The target is a nonstructural protein from unclassified Microviridae, possibly a single domain of it.

Target sequence: MKHVVCAVRDSAMGAYMRPFFVPSTGMAVRSFSDEVNRKGEDNAIASHPEDYEIWHVADFDDVSGAFVSPDVGCVRLARAKDLVKEAL

Starting nanobody, numbered sequentially along the chain: QVQLQESGGGLVQPGGSLRLSCAASGSINSNYDVGWYRQAPGKQREPVAISDWLGKLIYAEPVKGRFTISRDNAQNKVYLQMNSLKPEDTAVYYCWLSRVLTGRESWGQGTQVTVSS

Modelled complex:
């Protein structure tokens, strides 16, 4: 079975944060959107949405034990700035 | 920064039970892994029970069937029900959480659990 691996990318630094497993790329985007819009302290993603993206970076095959790149390479799933909800 | 405060530790006889609580100063939602670690004298801190962000419960082998983790996201609390306690469960127990999307961790101050005759 293949397991989806995603990571937040800090485009100002040109680096990916710690990758994480998630059931689907759709759930990764939903969780990222929730973090973009979370009120509270210590939230660089919400404070600087121009700098953060959510990426599909690999699949993990639990039969072979291999991490494999998506066929088309890493895929940007969304940019934080496009997920900010307007206050109204 | 989320701050964590444990309570419910103490001295208990072998075979007894304790319920640990952890209060978080900020909202804990589905984007956090939460759990309990422990550190016995002269040993490394080790995971005890984790409730991951997807609802999976993971227990260290020595505590399976005796300990139950739960979380109450509405009240920002994490619990550890410890039954059938043994002297080898004596340790400082730490509440722990990690933001899944960033990997940032928060730790409590710890609460002492002592299981002794």
């Amino acid at each position: 079975m293949k397991h989806v691996v995603c990571a937040v990318r800090d485009s100002a630094m040109g680096a990916y944060m710690r990758p994480f497993f998630v059931p689907s790329t759709g759930m990764a985007v939903r969780s990222f959107s929730d973090e973009v819009n979370r009120k509270g302290e210590d939230n660089a993603i919400a404070s600087h949405p121009e700098d953060y993206e959510i990426w599909h970076v690999a699949d993990f095959d639990d039969v072979s034990g291999a991490f494999v790149s998506p066929d088309v390479g890493c895929v940007r799933l969304a940019r934080a700035k496009d997920l900010v909800k307007e206050a109204l | 920064q989320v701050q964590l405060q444990e309570s419910g530790g103490g001295l208990v006889q072998p075979g007894g039970s304790l319920r640990l609580s952890c209060a978080a100063s900020g909202s804990i939602n589905s984007n956090y892994d939460v759990g309990w670690y422990r550190q016995a004298p002269g040993k490394q801190r080790e995971p005890v029970a984790i409730s991951d962000w997807l609802g999976k419960l993971i227990y260290a082998e020595p505590v399976k069937g005796r300990f139950t983790i739960s979380r109450d996201n509405a009240q920002n609390k994490v619990y550890l029900q410890m039954n059938s306690l043994k002297p080898e469960d004596t340790a400082v127990y730490y509440c722990w959480l990690s933001r899944v999307l960033t990997g940032r961790e928060s730790w409590g101050q710890g609460t002492q659990v002592t299981v002794s005759s």

All structures and binding outcomes here come from computed predictions of the interface, not from measurement.

Trial 1 makes Leu54Ile/Leu101Thr/Gly103Leu in the starting design, which is the initial template. Leu54 in CDR2 rests against target Pro23 and Met27. In CDR3, Leu101 lies against target Val8, Phe20 and Glu35, and Gly103 grazes target Arg18. Predicted affinity falls sharply, and the model cannot place the nanobody reliably. A shorter, polar threonine may suit the largely hydrophobic site of Leu101 poorly, but the three effects cannot be separated.

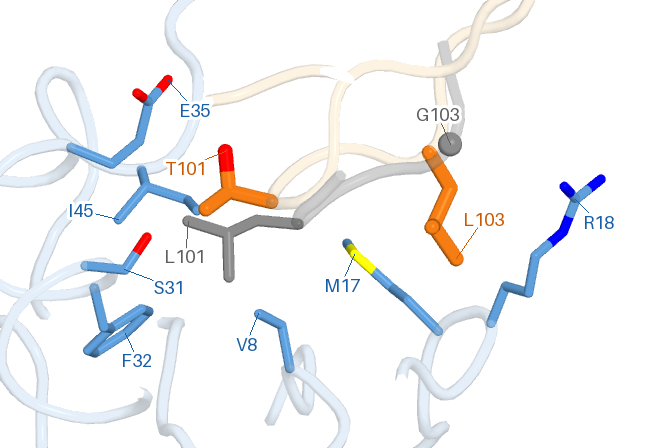
Leu101Thr and Gly103Leu near target Val8, Met17, Arg18, Phe32 and Glu35, with old side chains gray, new ones orange and target residues blue. These views use one predicted model apiece and draw its polar contacts as dashes; the text goes by what most predictions agree on, which may be fewer bonds.

Trial 2 is Trp53Leu/Leu54Tyr/Leu101Val. It changes the same two leucines along with CDR2 Trp53, which covers target Phe20, Val22 and Met27. The variant comes out far behind in the prediction, again without a dependable pose. All three new side chains can make hydrophobic contacts, which suggests that size and shape matter as well.

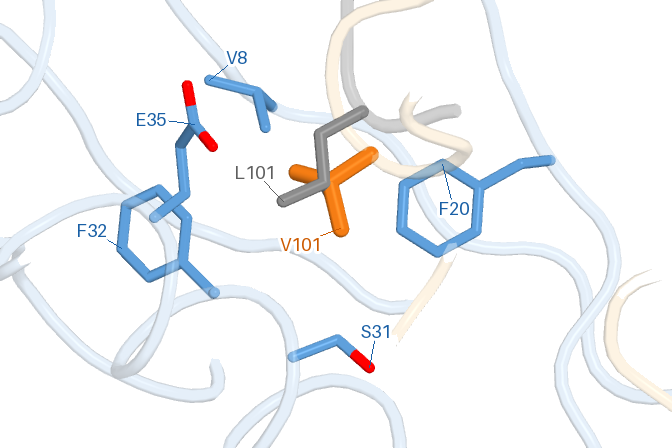
Leu101Val beside target Val8, Phe20, Ser31, Phe32 and Glu35.

Trial 3, Val34Ile, enlarges a CDR1 residue that has no persistent contact with the target. Predicted affinity increases, and this becomes the template. Ile34 makes no steady contact either, but binder Ser27 now hydrogen-bonds to target Arg38 and the backbone of target Lys39. Binder Arg99 loses its salt bridge to target Glu35 and its hydrogen bond to the target Asp42 backbone, and Leu101 leaves Glu35. The effect looks indirect, perhaps a shift in how the loops sit.

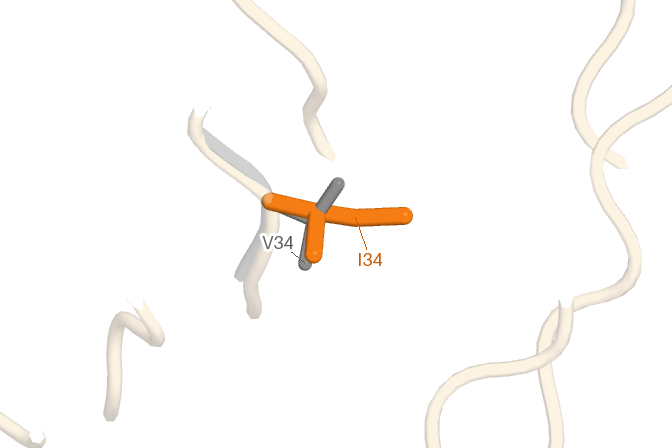
Val34Ile, with no target residue close enough to be drawn.

Trial 4 makes Asn29Thr/Ser30Pro/Tyr32Val in CDR1. Asn29 hydrogen-bonds to target Glu35 and leans on target Arg38, while Ser30 and Tyr32 have no steady partners. The variant comes out ahead in the prediction, and all three substitutions enter the template.

Pro30 sits against target Asp34 and Arg38, Thr29 only brushes Arg38, and Val32 stays out of contact. Binder Asn31 takes over the hydrogen bond to Glu35 and Leu101 regains its contact there, while the Ser27 hydrogen bonds disappear. Proline may stiffen the loop in a useful shape, though this trial cannot apportion credit.

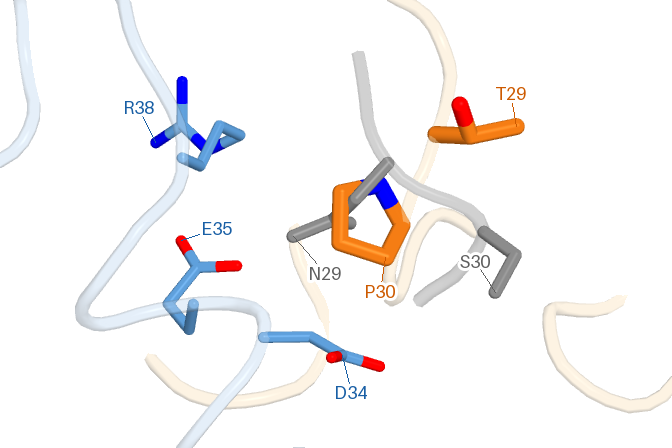
Asn29Thr and Ser30Pro beside target Asp34, Glu35 and Arg38.

Trial 5, Pro30Tyr, swaps the compact ring lying against target Asp34 and Arg38 for a large aromatic side chain. By the model, the variant is less likely to bind. Tyr30 keeps Asp34 but loses Arg38, so extra bulk apparently does not replace proline's fit or its restraint on the backbone.

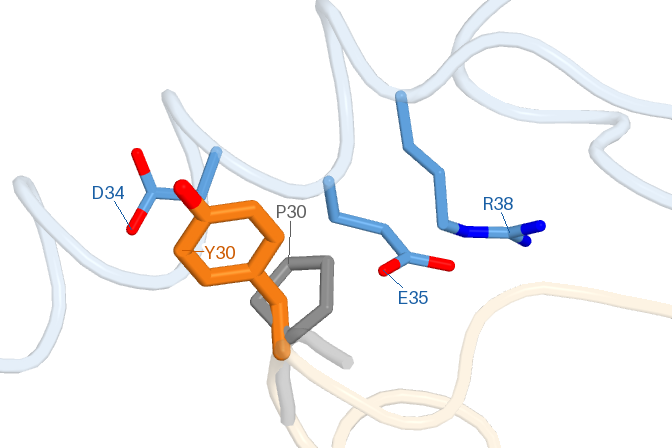
Pro30Tyr with target Asp34, Glu35 and Arg38.

In trial 6, Pro30Asp puts a negative charge at that same spot by target Asp34 and Arg38. Predicted affinity decreases. Asp30 forms no salt bridge with Arg38, nor any other lasting contact, and binder Asn31 loses its hydrogen bond to target Glu35. The nearby target acids may repel aspartate. Since tyrosine also does worse, the loss of proline itself is a plausible common cause.

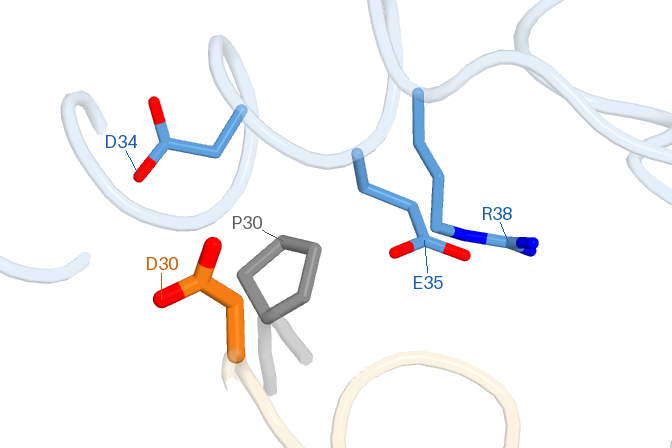
Pro30Asp with target Asp34, Glu35 and Arg38.

Trial 7 pairs Leu54Val/Ser98Gly. Leu54 touches target Pro23 and Met27, and CDR3 Ser98 hydrogen-bonds to target Arg18. This design comes out behind in the prediction. Val54 keeps both partners and Trp53 picks up Met27 again, but Gly98 has no side chain to offer Arg18. Arg99 also slips off target Arg38, and Leu101 off target Ser31. The missing hydrogen bond or a looser CDR3 could be responsible, as could the smaller residue at 54.

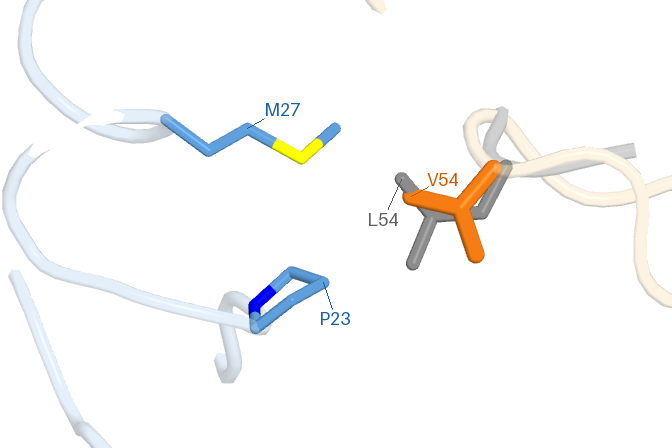
Leu54Val against target Pro23 and Met27.

Trial 8 is Asn31Asp/Val100Ile/Gly103Leu. Binder Asn31 nestles against target Ser31 and hydrogen-bonds to its backbone and to target Glu35. Val100 lies on target Phe20, and Gly103 skims target Arg18. Predicted affinity falls steeply, and no reliable binding pose emerges. Aspartate cannot donate hydrogen bonds as asparagine does, and it would bring a negative charge to an acidic helix, though the bulkier CDR3 residues may also contribute.

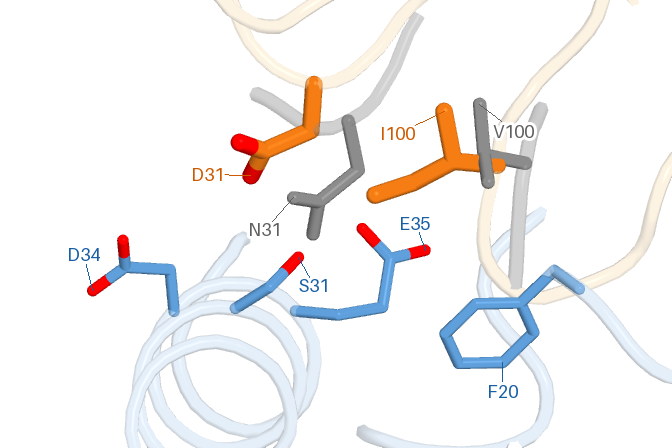
Asn31Asp and Val100Ile near target Phe20, Ser31, Asp34 and Glu35.

Trial 9, Asp33Ser, removes a charge from a CDR1 residue with no steady target contact. Predicted affinity is essentially unchanged, and the template keeps Asp33. Ser33 has no steady partner either. Target Arg18 trades its hydrogen bond with Ser98 for one with the binder's Gly103 backbone and a salt bridge with binder Glu105, an exchange that seems to balance out.

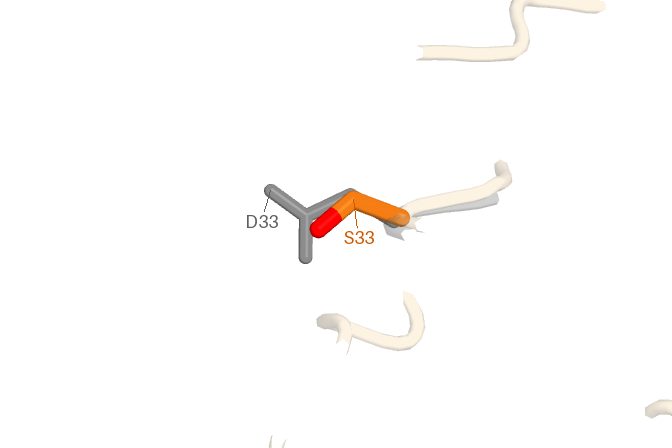
Asp33Ser, with no target residue near enough to appear.

Trial 10 makes Asp33Ser/Ser98Asp, changing both the non-contacting Asp33 and the serine that hydrogen-bonds to target Arg18. Predicted affinity rises, and the pair is carried into the template. Asp98 forms a salt bridge with Arg18, while Ser33 remains out of contact. Because Asp33Ser alone made no real difference, the gain likely comes from giving the arginine an oppositely charged partner. Whether Asp98 needs Ser33 for this is untested.

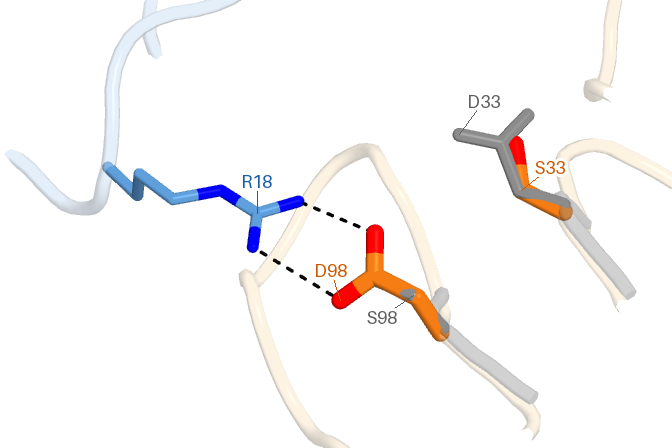
Ser98Asp and Asp33Ser, shown with target Arg18.

Trial 11 is Pro30Ile/Asn31Ser/Arg99His. Pro30 contacts target Asp34 and Arg38, Asn31 hydrogen-bonds to target Ser31 and Glu35, and Arg99 lies along target Arg38 despite their shared charge. The model rates this variant much less likely to bind. Ile30 retains both contacts, but the new binder Ser31 makes neither hydrogen bond, and His99 only grazes target Arg18. Leu101 loses target Val8, Ser31 and Phe32, suggesting that the disturbance spreads into the hydrophobic contact.

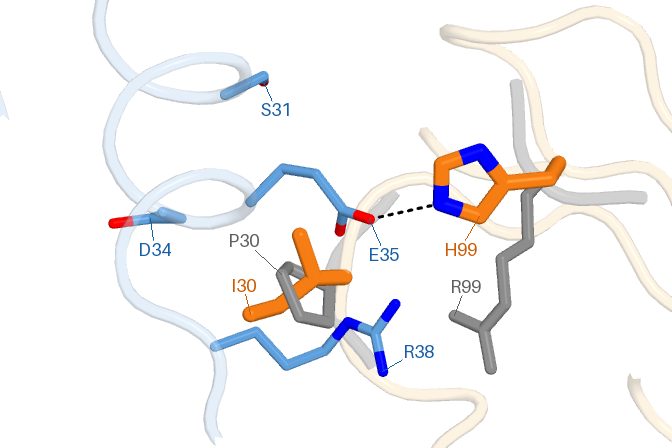
Pro30Ile and Arg99His near target Ser31, Asp34, Glu35 and Arg38.

Trial 12, Asn31Pro/Arg99Phe/Arg104Phe, replaces the asparagine bonded to target Ser31 and Glu35 and the two CDR3 arginines that rest on target Arg38 and Asp42, respectively. Predicted affinity decreases greatly. Pro31 touches Glu35 without hydrogen bonding, Phe99 only brushes target Arg18 and Arg38, and Phe104 finds no steady partner. Pro30 loses its contacts, and Leu101 loses target Val8. These rings seem poor replacements for polar groups on a charged surface.

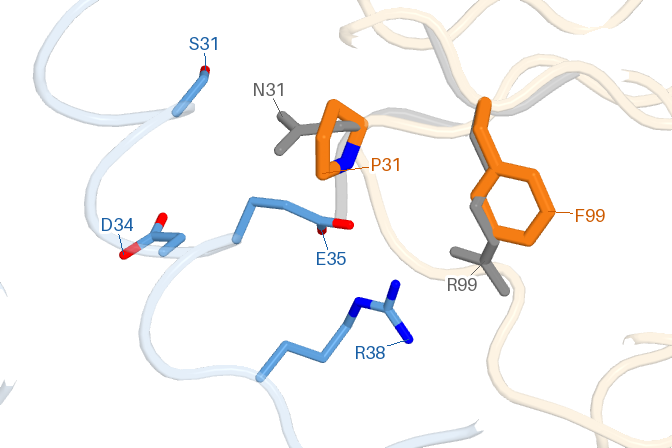
Arg99Phe and Asn31Pro near target Ser31, Asp34, Glu35 and Arg38.

Trial 13 makes Asp98Ser/Leu101Gly. Asp98 holds the salt bridge with target Arg18, and Leu101 fits among target Val8, Phe20, Ser31, Phe32 and Glu35. The variant comes out far behind in the prediction, with no trustworthy pose. Restoring Ser98 alone would recreate the trial 9 design, which still docks against the target, so the collapse points to Leu101Gly. Glycine presumably leaves the hydrophobic site empty and makes the loop more flexible.

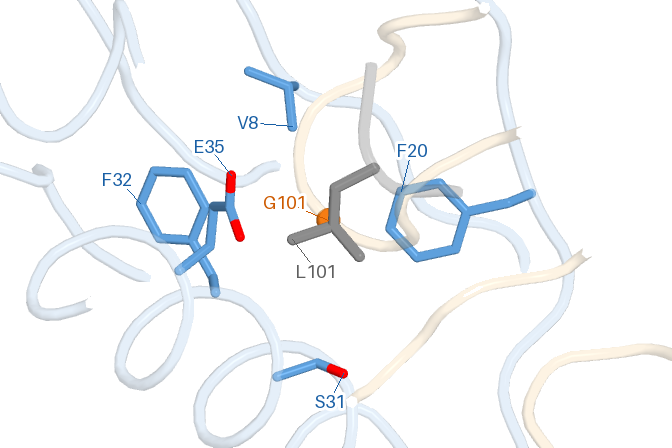
Leu101Gly among target Val8, Phe20, Ser31, Phe32 and Glu35.

Trial 14 is Asn31Leu/Val100Asn/Thr102Val. Asn31 hydrogen-bonds to target Ser31 and Glu35. Val100 touches target Phe20 and makes a backbone hydrogen bond to target Arg18, while Thr102 rests on target Met17. Predicted affinity falls heavily, and the placement of the nanobody becomes uncertain. A nonpolar residue at a hydrogen-bonding position and a polar one against a phenyl ring are both plausible mismatches.

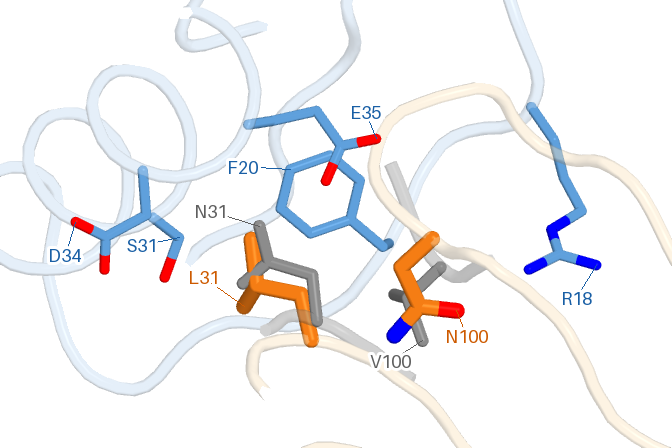
Asn31Leu and Val100Asn, laid onto the template's pose, near target Arg18, Phe20, Ser31, Asp34 and Glu35.

In trial 15, Gly103Trp/Arg104Asn alters the glycine that skims target Arg18 and the arginine lying on target Asp42. The variant is less likely to bind, by the model. Trp103 stacks against Arg18 and Thr102 reaches target Ile45, but Asn104 has no lasting contact. Leu54 also loses target Met27, and Leu101 loses target Ser31. A large residue can be accommodated at 103, yet the new contacts apparently do not repay these losses.

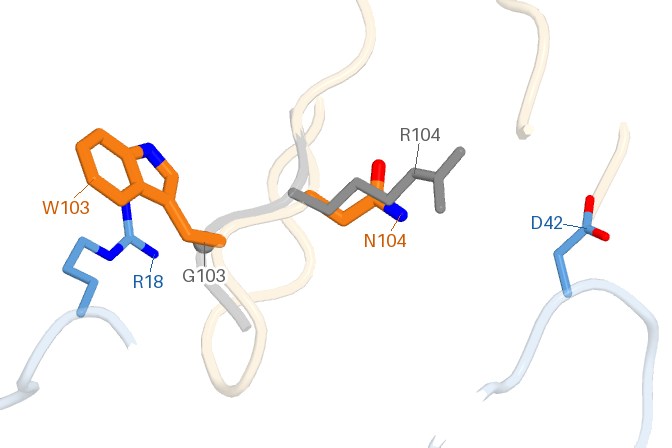
Gly103Trp and Arg104Asn with target Arg18 and Asp42.

Trial 16 makes Leu54Asp/Val100Leu/Thr102Pro. Leu54 touches target Pro23 and Met27, Val100 meets target Phe20 and Arg18, and Thr102 contacts target Met17. Predicted affinity decreases sharply, and the model finds no convincing pose. Aspartate would press a charge onto a nonpolar patch, and leucine or proline could reshape the CDR3 tip, so there are several possible causes.

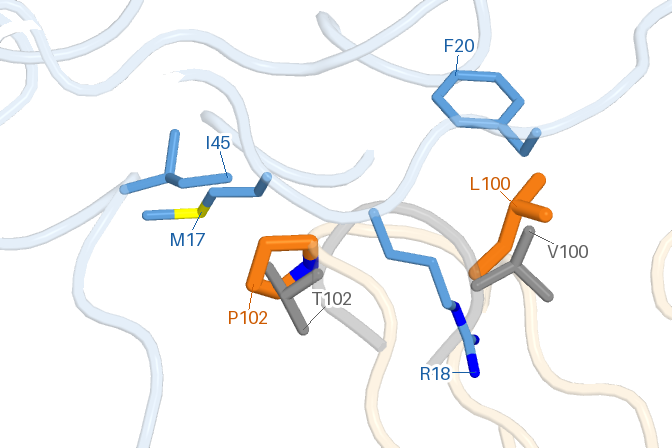
Thr102Pro and Val100Leu near target Met17, Arg18, Phe20 and Ile45.

Trial 17, Arg99Asp/Thr102Asn, reverses the charge lying along target Arg38 and replaces the threonine on target Met17. The design comes out far behind in the prediction. Asp99 does not pair with Arg38 and instead sits near the like charge of target Glu35. Asn102 only grazes target Met17, Glu35 and Ile45. Thr29 settles on Arg38, but Pro30 loses its contacts and Leu101 loses target Phe32. One repulsion seems to have replaced another, and the long arginine's packing is gone, as it was with histidine and phenylalanine.

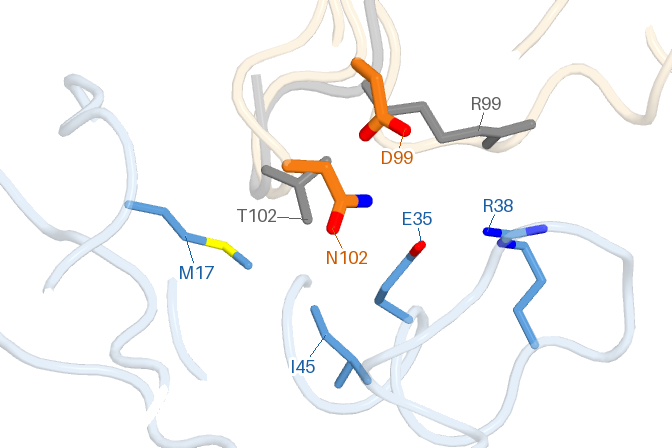
Arg99Asp and Thr102Asn near target Met17, Glu35, Arg38 and Ile45.

Trial 18 is Asn31Tyr/Gly103Gln, enlarging the asparagine bonded to target Ser31 and Glu35 and the glycine beside target Arg18. By the model, binding becomes far less likely. Tyr31 lies against target Ser31 and Asp34 and hydrogen-bonds to the latter. Gln103 touches target Met17 and Arg18 and bonds to the Arg18 backbone, while Thr102 gains target Glu35 and Ile45. However, the Asn31 hydrogen bonds are gone, Pro30 loses its contacts and Leu54 leaves target Met27. The larger side chains may form their contacts by displacing a better arrangement.

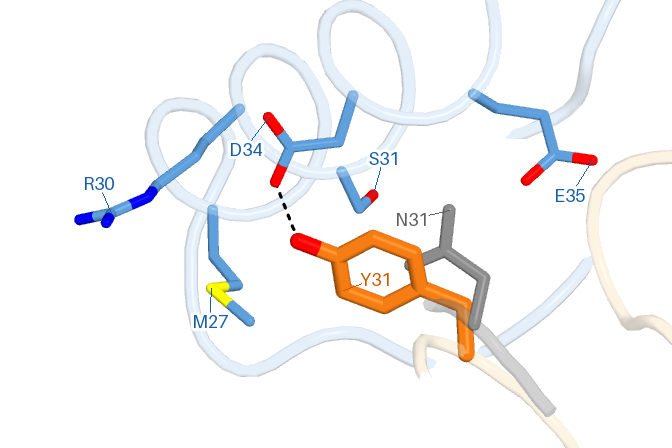
Asn31Tyr near target Met27, Arg30, Ser31, Asp34 and Glu35.

The best design overall is the trial 10 template, carrying Asn29Thr/Ser30Pro/Tyr32Val/Asp33Ser/Val34Ile/Ser98Asp. It comes out far ahead of the starting nanobody in the prediction, and its interface is modelled with confidence.

Final sequence: QVQLQESGGGLVQPGGSLRLSCAASGSITPNVSIGWYRQAPGKQREPVAISDWLGKLIYAEPVKGRFTISRDNAQNKVYLQMNSLKPEDTAVYYCWLDRVLTGRESWGQGTQVTVSS

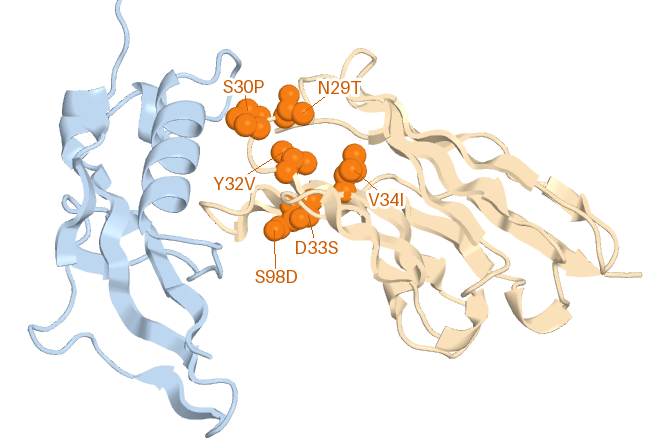
The whole final complex, with the target pale blue, the binder pale orange and side chains that differ from the start as orange spheres.

Against this target, the predictions favor a hydrophobic center bordered by well-placed polar groups. Binder Leu101 fills the site around target Val8, Phe20 and Phe32. Trp53 covers target Phe20 and Val22, and Leu54 covers target Pro23 and Met27, while compact Val100 and Thr102 rest on target Phe20 and Met17, respectively. At the border, the model prefers an acid at binder position 98 for target Arg18, proline at 30 against target Asp34 and Arg38, and a small amide at 31 that can hydrogen-bond to the target's Ser31 backbone and Glu35. It also favors Ile34, away from the contact surface, and designs that retain the long arginines at 99 and 104.

The predictions argue against shrinking Leu101, replacing Pro30 or Asn31, adding bulk at Gly103, and placing acids near target Asp34 and Glu35 or on the Pro23 and Met27 patch. The evidence is most direct for binder positions 30, 34, 98 and 101, since the other preferences rest on substitutions made in combination.